The target is galactose-binding lectin l-1 from eels (Anguilliformes): MDFVEVKNLIMKSGMELKVNGVFNANPERFSINVGHSTEEIAVHVDVRFSYLSDKRQLIINHKTGDAWQEEQRDARFPFTAGQAFQVSVVFNFDTFDIYLPDGQVAHFTNHLGAQEYKYIFFVGDATVKNISVNVADKPTKR

The starting binder is an antibody Fv, with its heavy (HC) and light (LC) chains each numbered sequentially: VH: QVQLVQSGAEVKKPGASVKVSCKAFGYTSTDYRMHWVRQAPGQGLEWVGWISDDGDKTNYAQKFQGRVTMTRDTSISTAYMELSRLRSDDTAVYYCARDDHLFLPLDIWGQGTMVTVSS VL: DIQMTQSPSSVSASVGDRVTIACRASESVNRFLNWYQQRPGKAPQLLIYAGTHLKSGVPSRFSGSGSGTDFTLTINSLQPEDFATYYCQQVYRNPLTFGGGTKLEIK

Modelled complex:
């Protein structure tokens, strides 16, 4: 289990966060987070191999006012323990588009409504090998 | 307002069992585990265990394994801890506390329930 | 199990002092360490999580530092309301063990 944080790397509308890592051999969960702080999270992408009551479940949520909000659950789980992975989070004006390793896309609303986010962090059972934030080369929806 | 409200104080004889309740208010309990932590008079905090958000998984400290049972009734937002075969050194205040699943802080605590075990 | 050792077990200090409390883990807990304050007769309250992150609403005179095995809680400019017992807790691996506590007494 690890905690990695990146401050002052700015996600603006039209940008893509690309994350490359390797899951631990026996992972419970791993999360990708973009927001203002650990208490104000615009998009929380949680890969749950076996965590809380969940098995092989993708959870997407946001956090504000010291509280988690309504979970978005996705049964698609193209993640393999002990293996390398790539996930991209594309920030559009109104939404986040999460590109899964198999090319499928999950959509999540920008509930916090900010035009930029300066705090990126990762928590859980993977080693983050590389991250980049660049102008997205994927289609944006607005 | 987010809070945890526990059942009242209990006095028990050695060999009996006790069941303490912890009711959650002001938040959706499906993303949070419930922990139990005890504190004997004048002593430090001791972690007893946790129960998952839906009640399907538990983890107990080894010294309580076989004597503690944690359950939850999600329809009334209430968690329970039952401790059996009580002995005098089980005399303590028993706290429930929720964790925030991301960094596992015990961010909201109940007021505590005094359990006294005496003959 | 991961054993957590706090030092000192007690400290007396005056209002305005800087107080430092240490917590040592028997093996690395990465950054997964919390600090709690317990005032007499009250439930514990979270101060710091992830080793260094101040919980919302906690005064800025509190700070946490460290990673791995060695952690420190610092109180700058001690106030009368800071009279309490302080606990560290590792949350890296079950069982989620607490330190023995540090009682802070105001002179």
């Amino acid at each position: 289990m690890d905690f990695v944080e990146v401050k002052n790397l700015i996600m603006k509308s039209g940008m893509e966060l690309k994350v490359n890592g390797v899951f631990n051999a026996n992972p419970e969960r791993f999360s990708i987070n973009v927001g203002h702080s650990t208490e104000e999270i615009a998009v929380h992408v949680d890969v749950r191999f076996s965590y809380l009551s969940d098995k092989r479940q993708l959870i997407i949520n946001h956090k504000t006012g010291d509280a988690w909000q309504e979970e978005q659950r996705d049964a698609r789980f193209p993640f393999t323990a002990g293996q390398a992975f790539q996930v991209s989070v594309v920030f559009n004006f109104d939404t986040f588009d999460i590109y899964l390793p198999d090319g499928q896309v999950a959509h999540f609303t920008n509930h916090l409504g900010a035009q930029e986010y300066k705090y990126i962090f990762f928590v859980g059972d993977a080693t983050v090998k590389n991250i980049s934030v660049n102008v997205a080369d994927k289609p944006t929806k607005r | 307002q987010v809070q945890l409200v526990q059942s009242g104080a209990e006095v028990k004889k050695p060999g009996a069992s006790v069941k303490v309740s912890c009711k959650a208010f002001g938040y959706t309990s499906t993303d949070y585990r419930m922990h139990w932590v005890r504190q004997a008079p004048g002593q430090g905090l001791e972690w007893v265990g946790w129960i998952s958000d839906d009640g399907d998984k538990t983890n107990y400290a080894q010294k309580f394994q076989g004597r503690v049972t944690m359950t939850r009734d999600t329809s009334i937002s209430t968690a329970y801890m039952e401790l059996s075969r009580l002995r005098s050194d089980d005399t303590a205040v028993y706290y429930c506390a929720r964790d925030d699943h991301l960094f596992l802080p015990l961010d909201i605590w109940g007021q505590g329930t005094m359990v006294t075990v005496s003959s | 199990d991961i054993q957590m050792t706090q030092s000192p077990s007690s400290v007396s200090a005056s209002v305005g002092d800087r107080v430092t409390i240490a917590c040592r883990a028997s093996e690395s807990v990465n950054r997964f360490l919390n600090w709690y304050q317990q005032r007499p007769g009250k439930a514990p309250q979270l101060l710091i999580y992830a080793g260094t992150h101040l919980k919302s609403g906690v005064p800025s005179r509190f700070s946490g530092s460290g990673s791995g095995t060695d952690f420190t809680l610092t109180i700058n400019s001690l106030q009368p309301e800071d009279f309490a017992t302080y606990y560290c807790q590792q949350v890296y691996r079950n069982p989620l063990t607490f330190g023995g506590g540090t009682k802070l007494e105001i002179k």

All structures and effects on binding are computed predictions, not measurements.

Carrying HC Leu102→Phe, the modelled complex appears less stable than that of the starting design, which remains the running best. This CDR-H3 leucine rests against target Trp68, Phe121 and Val123. Phenylalanine keeps those partners and also reaches target Asn33, Ile41 and His44, while LC His53 gains a hydrogen bond to target Glu5. However, HC Phe103 loses contact with target Phe121, suggesting that the larger ring fits at its neighbour's expense.

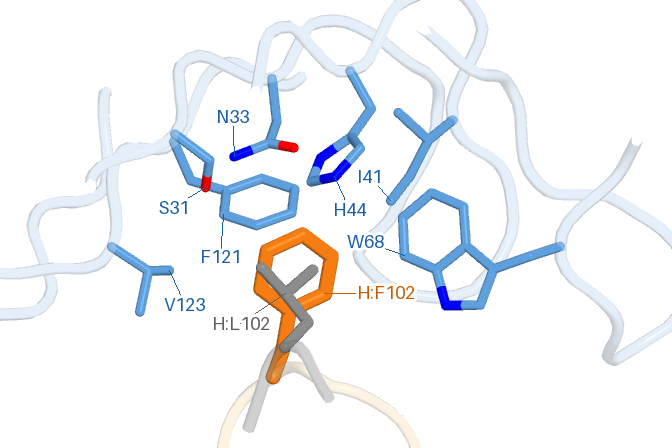
HC Leu102→Phe is shown with target Ile41, His44, Trp68, Phe121 and Val123, with the old side chain gray, the new one orange and target residues blue. The close-ups each come from a single predicted structure, whose polar contacts are dashed; a bond that most other predictions lack is treated as absent in the text.

The mutant combining HC Asp31→Ser and HC His101→Tyr is a predicted improvement and becomes the running best. In CDR-H1, serine removes a negative charge close to target Glu71 and lies against target Trp68. In CDR-H3, tyrosine keeps the backbone hydrogen bonds to target Arg29 and Tyr51, trades side-chain bonds to target Arg29 and Trp68 for one to His44, and adds packing against target His44 and Leu52. HC Asp53 loses its hydrogen bond to target Ser53. Either reduced repulsion or fuller packing could explain the gain, and this mutant cannot separate them.

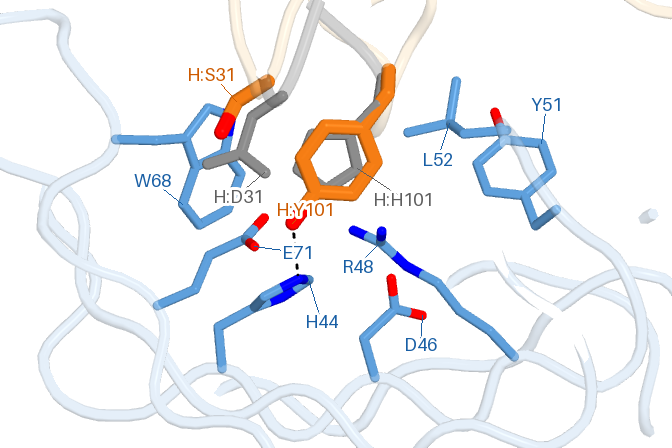
HC Asp31→Ser and HC His101→Tyr are shown with target His44, Tyr51, Leu52, Trp68 and Glu71.

Following HC Asp53→Gly and HC Arg98→Tyr, computed affinity is about unchanged, and neither swap is kept. The CDR-H2 aspartate touches target Leu52 and the CDR-H3 arginine only grazes target Asp66, whereas neither replacement makes a lasting contact. HC Trp50 and HC Ser52 now meet target Leu52, and HC Ser31 bonds to target Arg48. Meanwhile, HC Tyr101 loses its contact with target Leu52, and CDR-H3 loses backbone bonds to target Tyr51 and Arg29. These gains and losses may cancel.

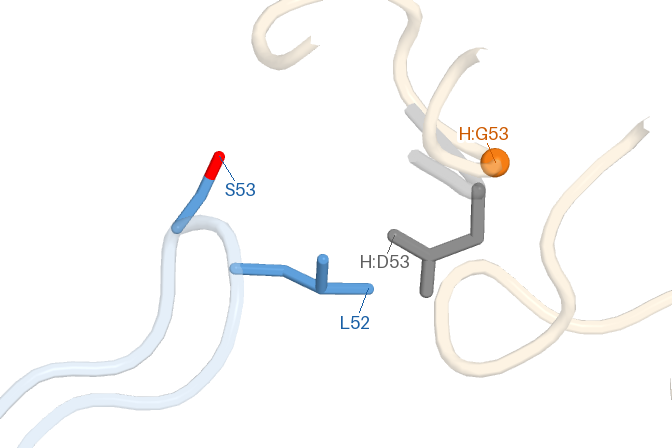
HC Asp53→Gly is shown with target Leu52 and Ser53.

HC Arg33→His in CDR-H1 weakens predicted binding, so the running best stands. Both side chains lie against target Leu52, and the contacts do not explain the decline.

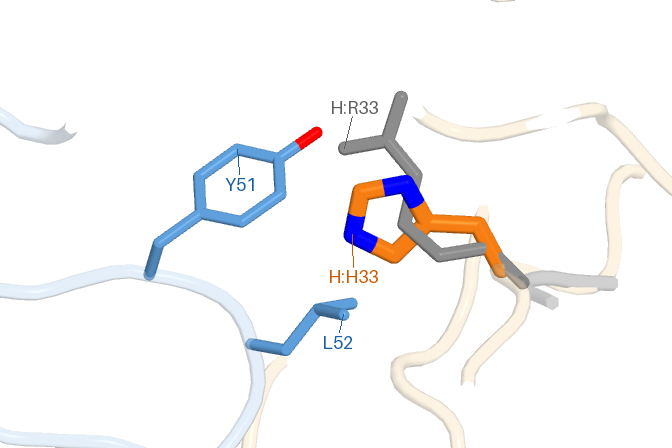
HC Arg33→His is shown with target Tyr51 and Leu52.

With HC Phe103→Tyr, the modelled interaction is severely undermined, and the swap is dropped. Either ring at this CDR-H3 position sits among target Phe3, Thr38, Phe121 and Val123. The added hydroxyl gains no hydrogen bond to the target, so a plausible cause is the cost of placing an unpaired polar group on a largely nonpolar surface.

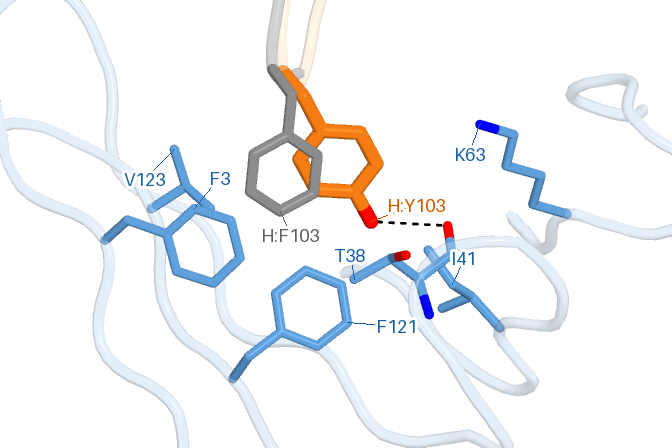
HC Phe103→Tyr is shown with target Phe3, Thr38, Phe121 and Val123.

If the binder takes on HC Pro105→Tyr, its engagement with the target is expected to be enhanced, and this mutant becomes the running best. The CDR-H3 proline has no persistent contact with the target, whereas the longer tyrosine reaches target Lys63 and forms a hydrogen bond. Elsewhere, HC Arg33 gains a hydrogen bond to target Tyr51, and target Glu39 gains a salt bridge with LC Lys55 and a hydrogen bond with LC Ser56. The benefit may come both from the direct bond and from a loop that settles differently without proline.

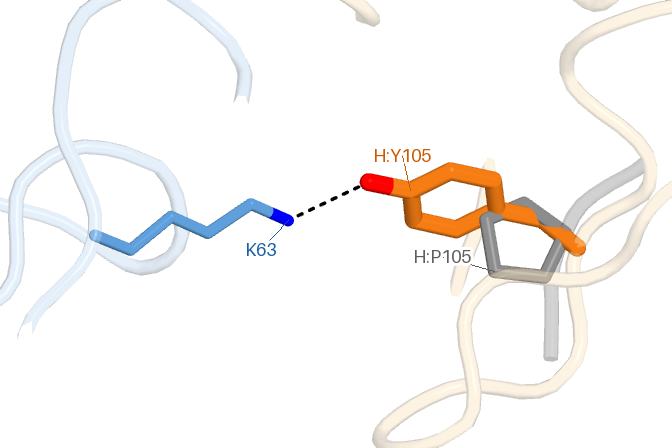
HC Pro105→Tyr is shown with target Lys63.

Carrying HC Tyr101→Phe, the predicted complex appears about as stable as the running best, which keeps its tyrosine. Removing the hydroxyl ends the hydrogen bond to target His44, and packing against target His44 and Tyr51 also recedes. The backbone bonds to target Arg29 and Tyr51 survive, as do ring contacts with target Leu52 and Trp68, so the hydroxyl seems dispensable.

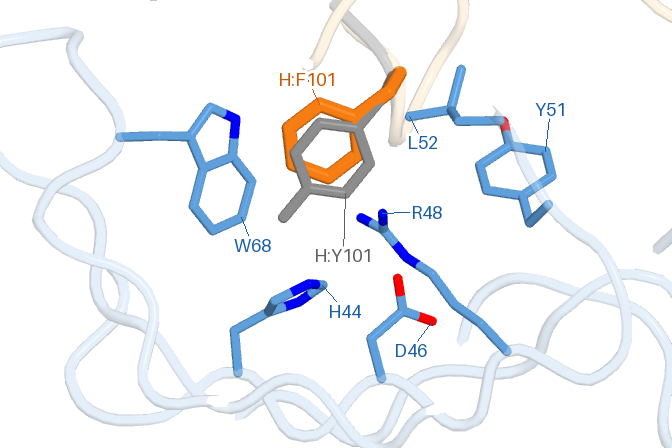
HC Tyr101→Phe is shown with target His44, Tyr51, Leu52 and Trp68.

The LC Arg31→Lys mutant shows essentially no predicted change from the running best and is set aside. Lysine preserves this CDR-L1 position's charge and its contact with target Phe3, but not the salt bridge to target Glu5. LC Asn30 also loses a hydrogen bond to the backbone of target Met1. Neither polar link appears to contribute much.

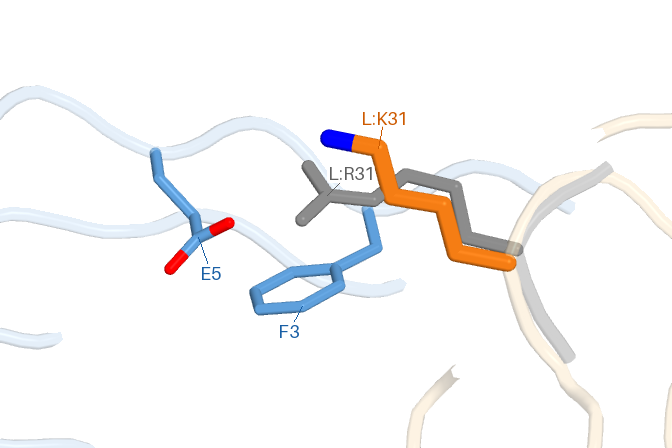
LC Arg31→Lys is shown with target Phe3 and Glu5.

Following HC Tyr101→His, computed affinity turns out about the same, and tyrosine stays. Histidine bonds to target Arg29 instead of His44 and gives up packing against target His44 and Leu52, but retains its own backbone bonds and its contacts with target Tyr51 and Trp68. Since restoring the starting residue makes little difference, the earlier paired gain may owe more to HC Asp31→Ser, although HC Tyr105 is now present and makes the comparison indirect.

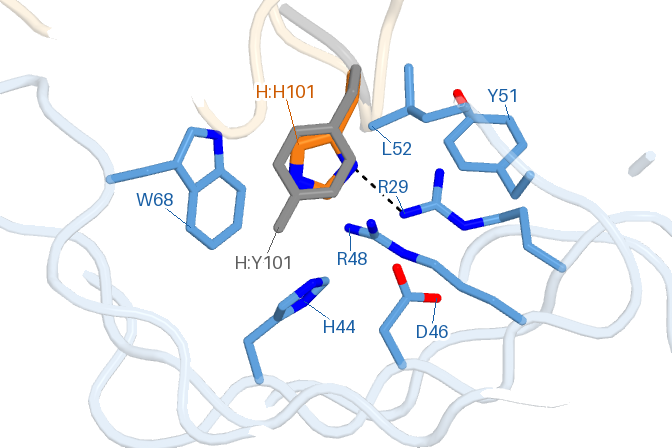
HC Tyr101→His is shown with target Arg29, His44, Tyr51, Leu52 and Trp68.

HC Arg33→His, now in a binder containing HC Tyr105, strengthens predicted binding and is carried into the running best. Histidine stays against target Leu52 and replaces arginine's hydrogen bond to target Tyr51 with packing. Yet HC Asp100 loses its salt bridge to target Lys63 and its hydrogen bond to target Trp68, and HC Tyr101 loses packing against target His44, so the contacts alone do not explain the gain. The same swap is unfavourable alongside HC Pro105. One possibility is that HC Tyr105 shifts the interface enough for the histidine ring to meet target Tyr51.

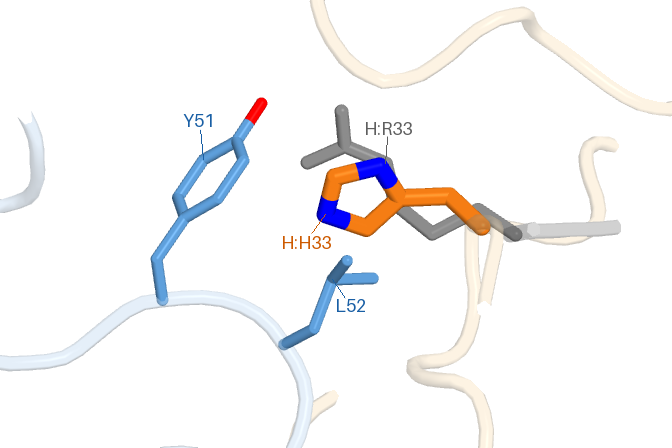
HC Arg33→His is shown with target Tyr51 and Leu52.

With HC Ser31→Lys and HC His33→Leu, the computed interaction is undermined, and both swaps are discarded. Serine only brushes target Leu52 and Glu71, whereas lysine brings a positive charge near target Arg73. Leucine keeps contact with target Leu52 but loses target Tyr51. HC Asp53 and HC Lys57 also lose hydrogen bonds to the target backbone at Ser53 and Leu52, respectively. Charge repulsion, loss of the ring contact or both could be responsible.

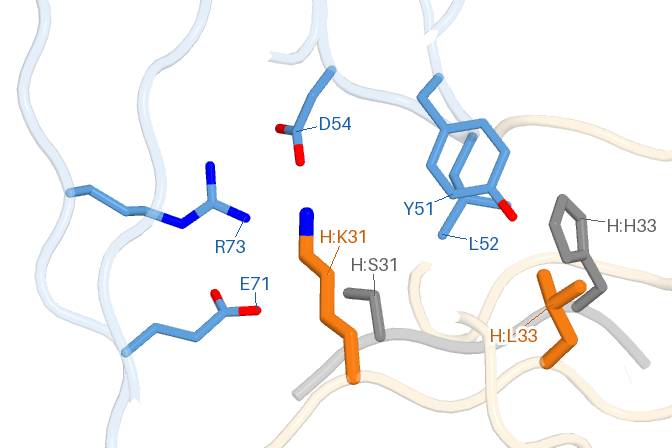
HC Ser31→Lys and HC His33→Leu are shown with target Tyr51, Leu52, Glu71 and Arg73.

If the binder takes on HC Leu104→His and LC Tyr49→His, its engagement is expected to be impaired, so the running best is retained. In CDR-H3, histidine turns leucine's glancing contact with target Tyr51 into a hydrogen bond. In the LC framework, the shorter histidine holds target Thr38 but loses tyrosine's hydrogen bond and packing with target Glu39. Among other shifts, HC His33 leaves target Tyr51 and HC Thr30 leaves target Trp68. These losses may outweigh the new contacts, but neither swap is tested alone.

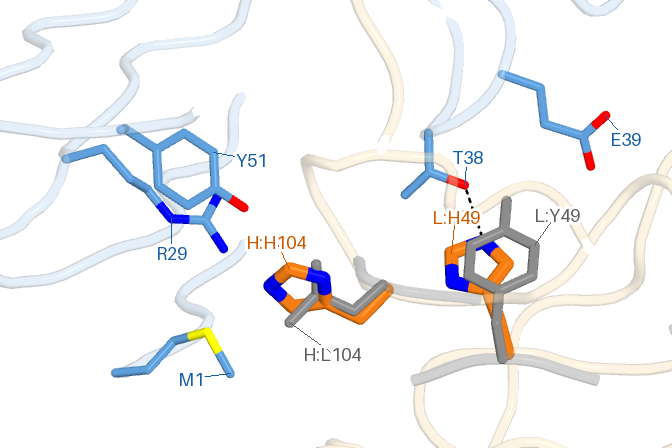
HC Leu104→His and LC Tyr49→His are shown with target Arg29, Thr38, Glu39 and Tyr51.

Carrying HC Phe103→Tyr and LC Val91→Trp, the modelled complex appears far less stable than the running best, and the pair is rejected. HC residue 103 abandons target Phe3, Thr38, Phe121 and Val123 for target Met1 and Tyr51. The CDR-L3 tryptophan, like valine, merely skims target Met1. HC Tyr101 changes hydrogen-bond partners, and HC Thr30 and HC Tyr32 both lose target Trp68. The bulky tryptophan may help displace CDR-H3, although HC Phe103→Tyr is already very costly alone in an earlier background.

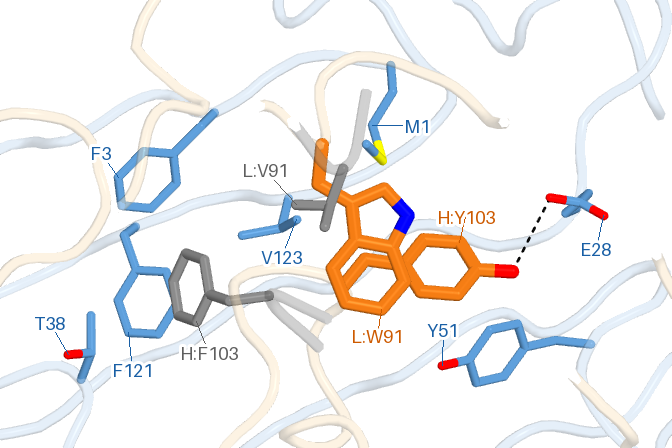
HC Phe103→Tyr and LC Val91→Trp are shown with target Met1, Phe3, Thr38, Tyr51, Phe121 and Val123.

The LC Arg31→Met mutant is predicted to be roughly level with the running best and is not adopted. Methionine loses both the packing and the salt bridge with target Glu5 but still lies against target Phe3. The bridge may be worth little, as is common when water competes for charged groups.

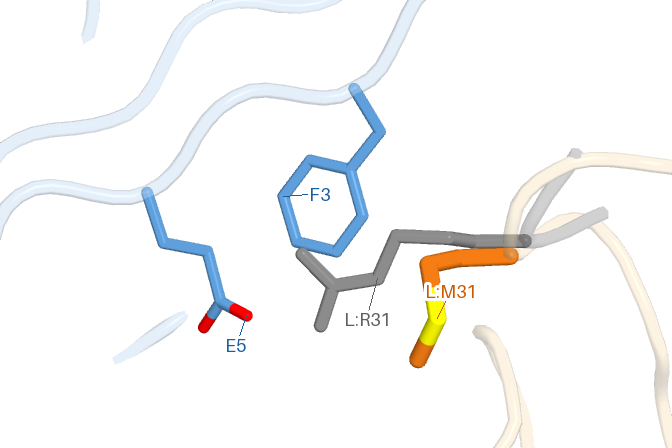
LC Arg31→Met is shown with target Phe3 and Glu5.

Following LC Arg31→Tyr, predicted affinity is essentially unchanged, and arginine remains. The ring likewise keeps target Phe3 and gives up target Glu5. Arginine, lysine, methionine and tyrosine all offer a stretch of nonpolar surface to target Phe3, which may be all this position needs.

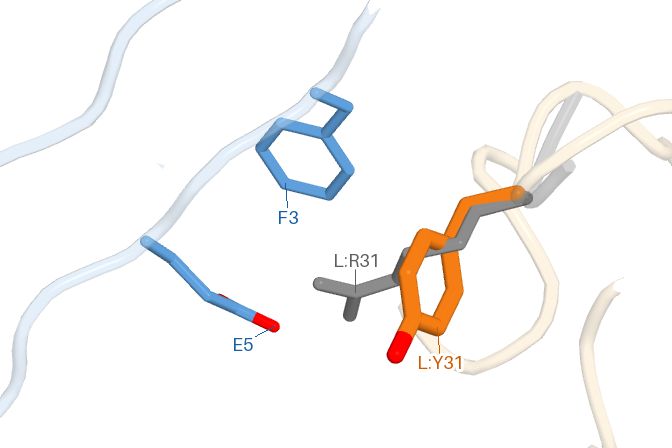
LC Arg31→Tyr is shown with target Phe3 and Glu5.

LC Ser56→Tyr in CDR-L2 leaves modelled binding much as it is, and the swap is not kept. Serine bonds to target Glu39 through both backbone and side chain. Tyrosine retains only the backbone bond, which suggests that the side-chain bond matters little.

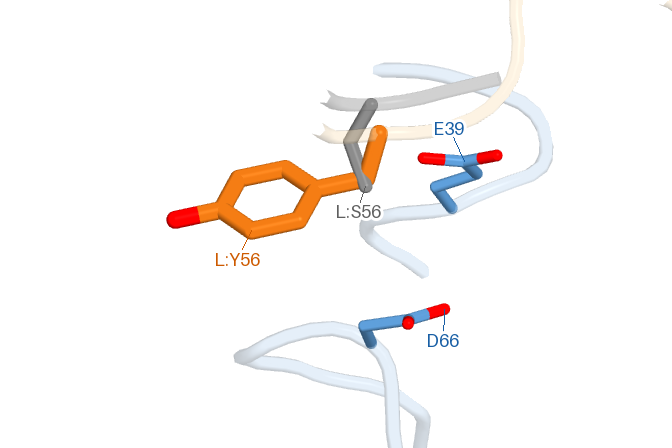
LC Ser56→Tyr is shown with target Glu39 and Asp66.

The best design overall carries HC Asp31→Ser, HC Arg33→His, HC His101→Tyr and HC Pro105→Tyr. It ranks far above the start in predicted binding, and its interface is modelled with confidence.

Its sequence is: VH: QVQLVQSGAEVKKPGASVKVSCKAFGYTSTSYHMHWVRQAPGQGLEWVGWISDDGDKTNYAQKFQGRVTMTRDTSISTAYMELSRLRSDDTAVYYCARDDYLFLYLDIWGQGTMVTVSS VL: DIQMTQSPSSVSASVGDRVTIACRASESVNRFLNWYQQRPGKAPQLLIYAGTHLKSGVPSRFSGSGSGTDFTLTINSLQPEDFATYYCQQVYRNPLTFGGGTKLEIK

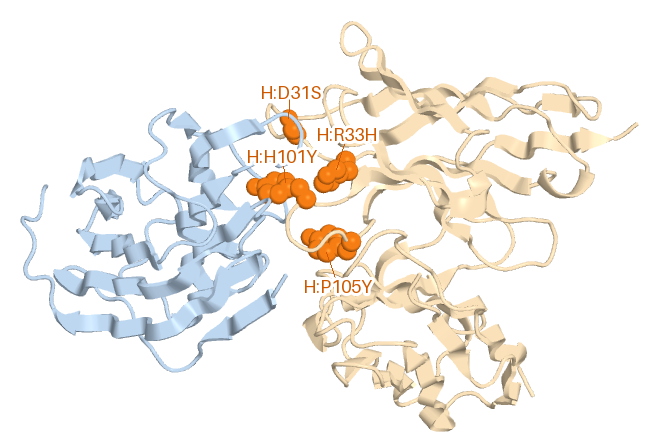
The whole final complex is shown with the target pale blue, the binder pale orange and the side chains that differ from the start as orange spheres.

Against this target, the predictions favour an interface centred on CDR-H3. HC Phe103 covers target Phe3, Thr38, Phe121 and Val123 with a nonpolar ring, and HC Leu102 fits against target Trp68, Phe121 and Val123. HC position 101 accepts tyrosine, phenylalanine or histidine, each resting on target Trp68 while its backbone bonds to target Arg29 and Tyr51. Around this core, the preferred residues are HC Tyr105 reaching target Lys63, HC His33 against target Tyr51 and Leu52 once HC Tyr105 is present, and probably a small neutral residue at HC position 31. LC Tyr49, spanning target Thr38 and Glu39, seems worth keeping, whereas LC positions 31 and 56 tolerate the swaps tried.

The predictions argue most strongly against a hydroxyl on the ring at HC position 103, and also against enlarging HC Leu102 to phenylalanine. Either charge at HC position 31, which lies near both target Glu71 and Arg73, is probably best avoided too, although that evidence comes only from paired swaps.